# A helical minibinder against CbpM

A phenylalanine near the N terminus of CbpM, a chaperone modulator from Gammaproteobacteria, stood out in the site: a 69-residue minibinder surrounded it with an alanine and tyrosines. Structures and binding effects were all estimated by modelling, and none was tested experimentally.

Target sequence: MADEFEVTFTVTEFCRYVGISHDELQEIVGLGVVEPKKTQTTEWCFDHEALCVVRRATQLHRELDLDWSGIAVALTLMGNIEQLRDENQRLRRQLRRFLTDRPAS

Starting binder: SLPAHIKLLRMRSRKEIVKYARKYVKYKYPEITDEDEIDRRVSRHAEALMDARKILRFRYGLPDDDDDD

That phenylalanine was target F5, met by the binder's helices 1 and 2. Binder helix 3 ran from the charged patch around target E82 and D86, past H48, to F9 and Y17. Each candidate carried one binder mutation and was compared with the baseline, the best design up to that point.

## The edges of the interface

Y27H, in helix 2, left predicted binding about the same. The tyrosine had rested against target M1, at the very start of the chain. The smaller, more polar histidine gave no reliable pose, so its contacts could not be read, and the starting design remained the baseline.

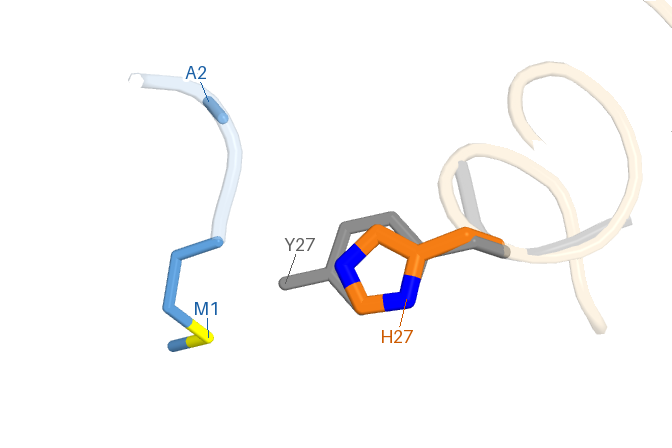
Y27H overlaid on the earlier pose near target M1 and A2, with the old side chain gray, the new one orange and target residues blue. The close-ups each come from a single predicted structure, whose polar contacts are dashed; the text goes by what most predictions agree on, which may be fewer bonds.

I32L, in the loop before helix 3, was expected neither to help nor to hurt. Isoleucine had touched target D86, a charged partner with little to offer either hydrophobic isomer. The candidate's placement on the target was uncertain, and I32 stayed.

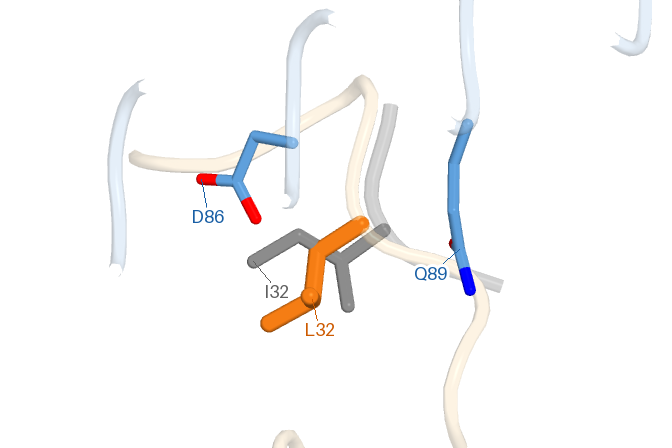
I32L beside target D86 and Q89.

## Helix 3 along target H48 and the N-terminal region

L56F brought a predicted loss. Leucine, late in helix 3, had packed against target V7 and F9. Phenylalanine kept the hydrophobic character but added a rigid ring, which may have been too bulky there. Without a trustworthy pose that remained a guess, and the mutation was dropped.

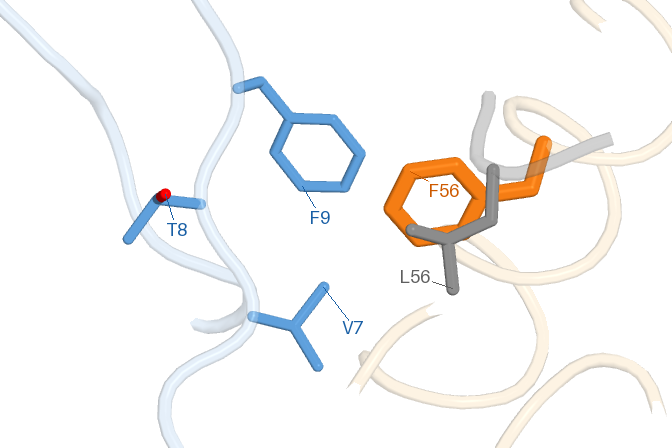
L56F with target V7, T8 and F9.

With H45L, the modelled interface deteriorated. Histidine, midway along helix 3, had lain against target E49. The candidate could not be placed with confidence, but leucine has no hydrogen-bonding group and plausibly suited the polar surroundings of target H48 and E49 poorly. The baseline kept H45.

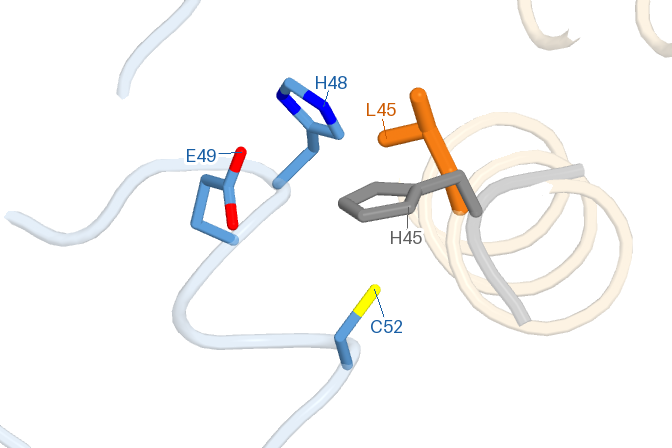
H45L overlaid on the earlier pose, near target H48, E49 and C52.

R59E was predicted to diminish binding. At the far end of helix 3, arginine had donated a hydrogen bond to the backbone of target T8 and formed a salt bridge with target E13. Glutamate could do neither and would be expected to repel E13, although no dependable pose showed this. Arginine was retained.

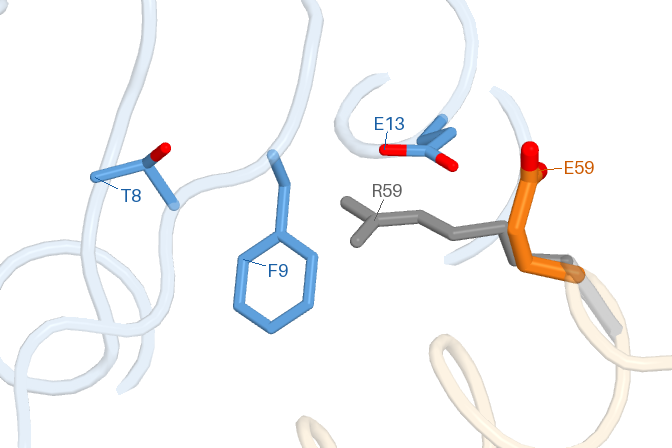
R59E overlaid on the earlier pose, with target T8, F9 and E13.

L49Y produced a large predicted gain. Leucine, in the middle of helix 3, had only packed against target H48. Tyrosine preserved that contact and reached the backbone of target F5 with a hydrogen bond. Elsewhere, binder H45 gained a hydrogen bond to target H48 and binder L8 met target V7, while binder D51 lost its packing against target R55. A ring tipped with a hydroxyl seemed well suited to a spot offering both a packing surface and an available backbone group. This candidate became the baseline.

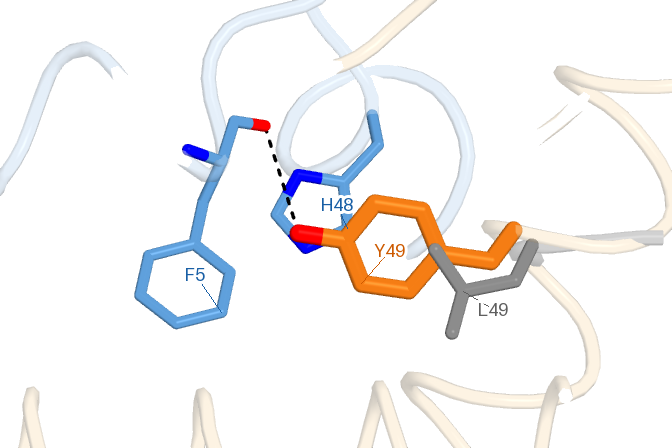
L49Y with target F5 and H48.

I55L was expected to hurt. Isoleucine, late in helix 3, had nestled among target F9, E13, Y17 and L51. Leucine held the other contacts but lost L51, suggesting that its different branching filled the pocket less well in this model. Added contacts from binder D51 to target Y17 and R55 did not appear to compensate, and I55 stayed.

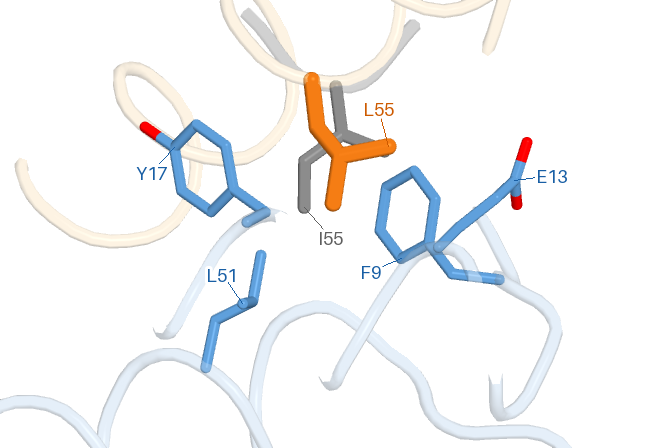
I55L among target F9, E13, Y17 and L51.

The modelled interface improved with H45N. Histidine had been hydrogen-bonded to target H48 and packed against target E49; asparagine kept the bond and gave up the packing. Binder Y29 also gained a hydrogen bond to target E49, and binder E37 no longer sat near the like-charged target E82. Together with the leucine result, this suggested that position 45 favored a compact polar group, perhaps because it left its neighbors room to settle. N45 joined Y49 in the baseline.

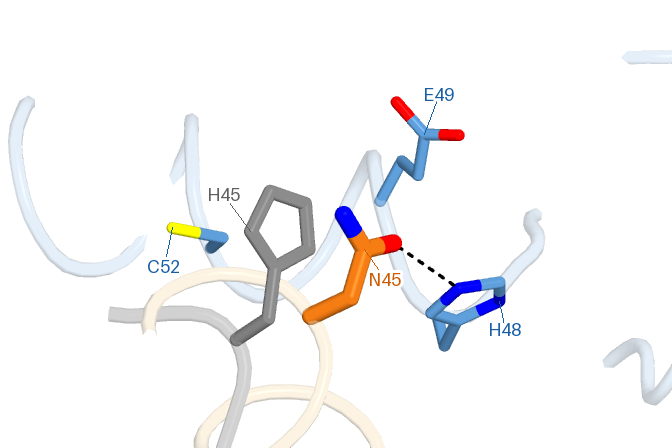
H45N beside target H48, E49 and C52.

## The charged start of helix 3

E37L made no appreciable difference to predicted binding. Glutamate had sat close to target D86, a pairing of like charges. Leucine removed that repulsion and packed against D86, while binder E47 gained a salt bridge with target R55. These apparently favorable changes did not explain the flat outcome, and the mutation was not carried forward.

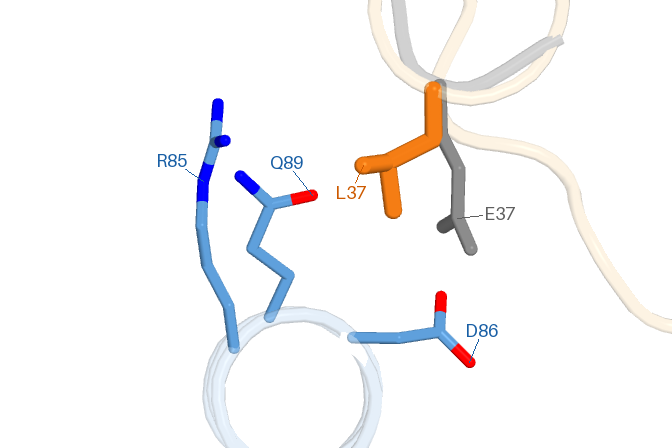
E37L near target R85, D86 and Q89, with the old binder overlaid on the new pose.

R44F was predicted to boost binding. Arginine had formed a salt bridge with target E82. Phenylalanine gave that up and lay against target E49, C52, V53 and R56, where the cysteine, the valine and the aliphatic stems of the charged residues offered a nonpolar surface. Binder E47 also gained packing on target C52 and a salt bridge with target R55. Covering this patch was probably worth more than the lost ion pair. The baseline now carried F44, N45 and Y49.

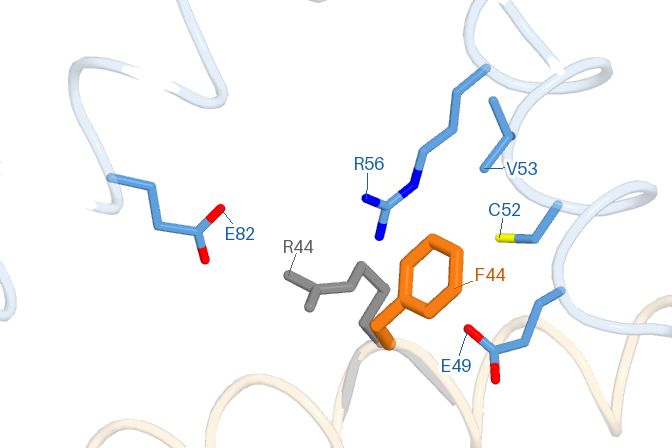
R44F with target E49, C52, V53, R56 and E82.

## The surface around target Y17

I55L, tried on this updated baseline, was predicted to be roughly neutral. This time leucine matched isoleucine's contacts with target F9, E13, Y17 and L51. Keeping L51 may explain why it fared better than before, a reminder that a mutation's effect can depend on the surrounding design. It offered no advantage, so isoleucine remained.

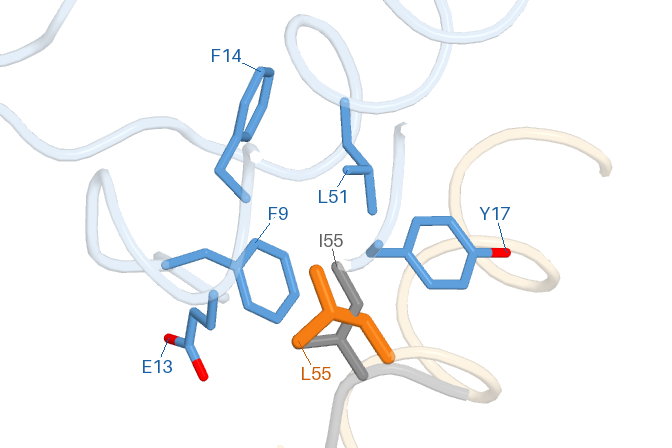
I55L with target F9, E13, F14, Y17 and L51.

F58I yielded neither a predicted gain nor a loss. Near the end of helix 3, phenylalanine had leaned on target R16, whereas isoleucine found no consistent partner. Binder R40 also stopped packing against target E82. The contact between ring and arginine therefore seemed to contribute little, though the baseline kept F58.

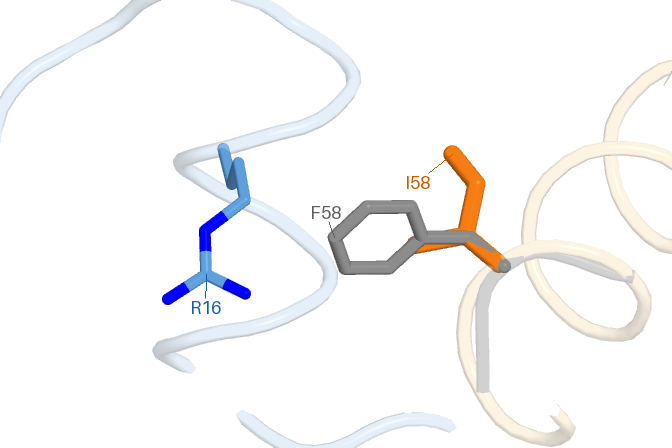
F58I next to target R16.

With I55F, the modelled interface deteriorated sharply. Phenylalanine touched the same target residues as isoleucine: F9, E13, Y17 and L51. However, binder D51 lost both its hydrogen bond and its packing with target Y17, and the distant salt bridge between binder D34 and target R93 disappeared. The ring probably overfilled a pocket sized for an aliphatic side chain and disturbed the seating of the helix. It was not adopted.

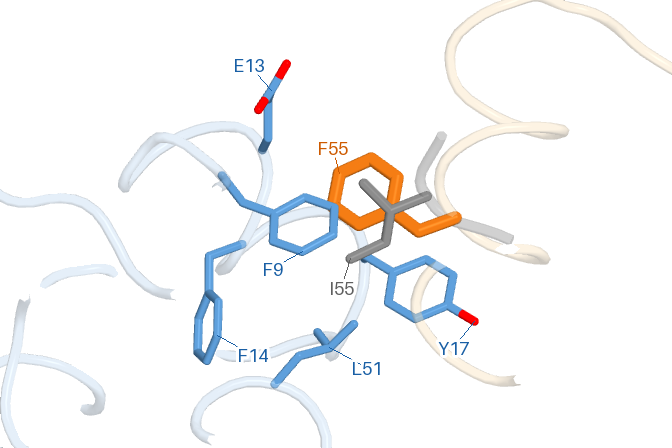
I55F among target F9, E13, F14, Y17 and L51.

D51E led to a predicted loss. Aspartate, a turn before position 55, had hydrogen-bonded to target Y17, formed a salt bridge with target R55 and packed against Y17, L51 and R55. Glutamate reproduced all of this, so its own contacts did not explain the result. Its extra length may have shifted the binder, since binder I55 lost touch with target E13 and binder K28 came near the like-charged target K37. D51 stayed.

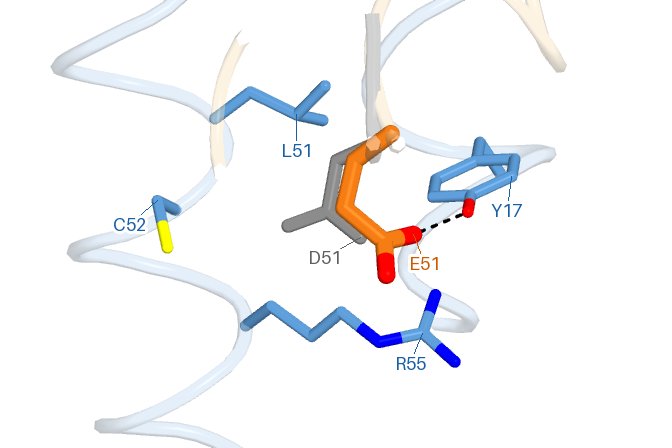
D51E with target Y17, L51, C52 and R55.

## The middle of helix 3, opposite target H48

A48R was expected to hurt badly. Alanine had fitted against target H48 and C52. Arginine kept those contacts and added target E49, but formed no salt bridge with it. Meanwhile, binder Y29 lost its hydrogen bond to target E49, and binder R40 lost its packing and salt bridge with target E82. A long, charged side chain probably could not fit where the helices came so close, and alanine was kept.

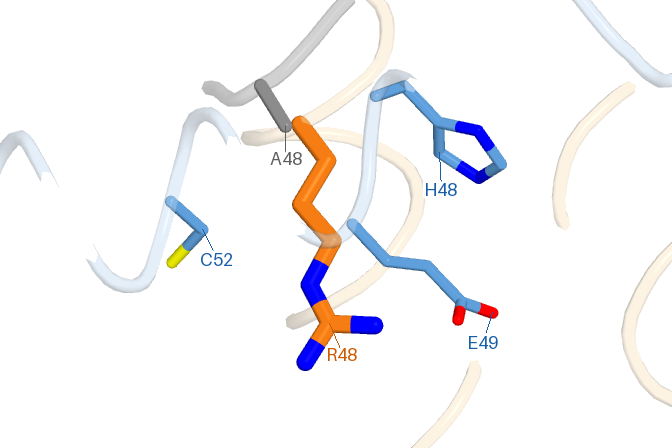
A48R against target H48, E49 and C52.

Y49W was predicted to diminish binding. Tryptophan still packed against target H48 and added packing on target F5 and V7, but lost tyrosine's hydrogen bond to the F5 backbone. Binder Y24 and Y29 both lost their hydrogen bonds to target E49, although binder N45 gained one. Since leucine had also fallen short of tyrosine, the well-placed hydroxyl appeared to matter more than hydrophobic bulk. The baseline was unchanged.

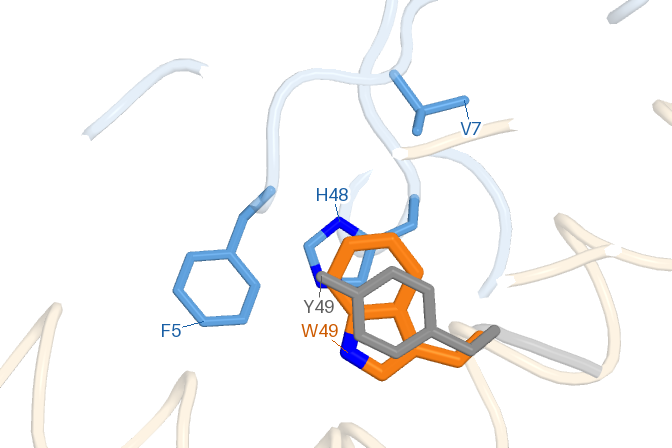
Y49W with target F5, V7 and H48.

## The interface as a whole

The best design combined L49Y, H45N and R44F. It had a confidently modelled interface and was predicted to bind far better than the starting design.

Final binder: SLPAHIKLLRMRSRKEIVKYARKYVKYKYPEITDEDEIDRRVSFNAEAYMDARKILRFRYGLPDDDDDD

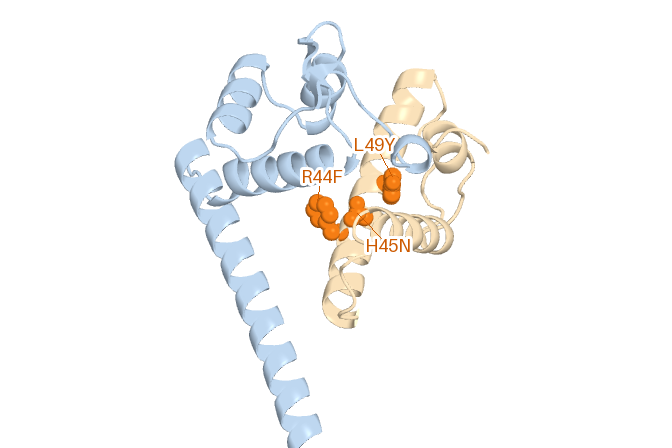
The final complex, with the target pale blue, the binder pale orange and the side chains that differ from the start as orange spheres.

The predictions favored a central face on helix 3 that mixed packing with precise hydrogen bonds. Binder position 44 did best with an aromatic ring over target C52 and V53, position 45 with a compact polar group bonding to target H48, and position 48 with a small side chain. At position 49 they favored tyrosine, which packed on target H48 while reaching the F5 backbone. Binder Y24 and Y29 added hydrogen bonds to target E49, though neither was mutated to test its contribution.

Farther along, the models preferred aspartate at binder position 51 for target Y17 and R55, and medium-sized aliphatic residues at 55 and 56 around target F9, with isoleucine the more dependable choice at 55. Arginine at 59 suited target E13 and the T8 backbone. Binder positions 27, 32, 37 and 58 tolerated the substitutions tried, although the poses for the first two were uncertain.

The predictions argued against added bulk at binder positions 48, 55 and 56, tryptophan at 49, a longer acid at 51, leucine at 45 and a negative charge at 59. Overall, they favored side chains that fitted the available space and left the neighboring hydrogen bonds and salt bridges intact.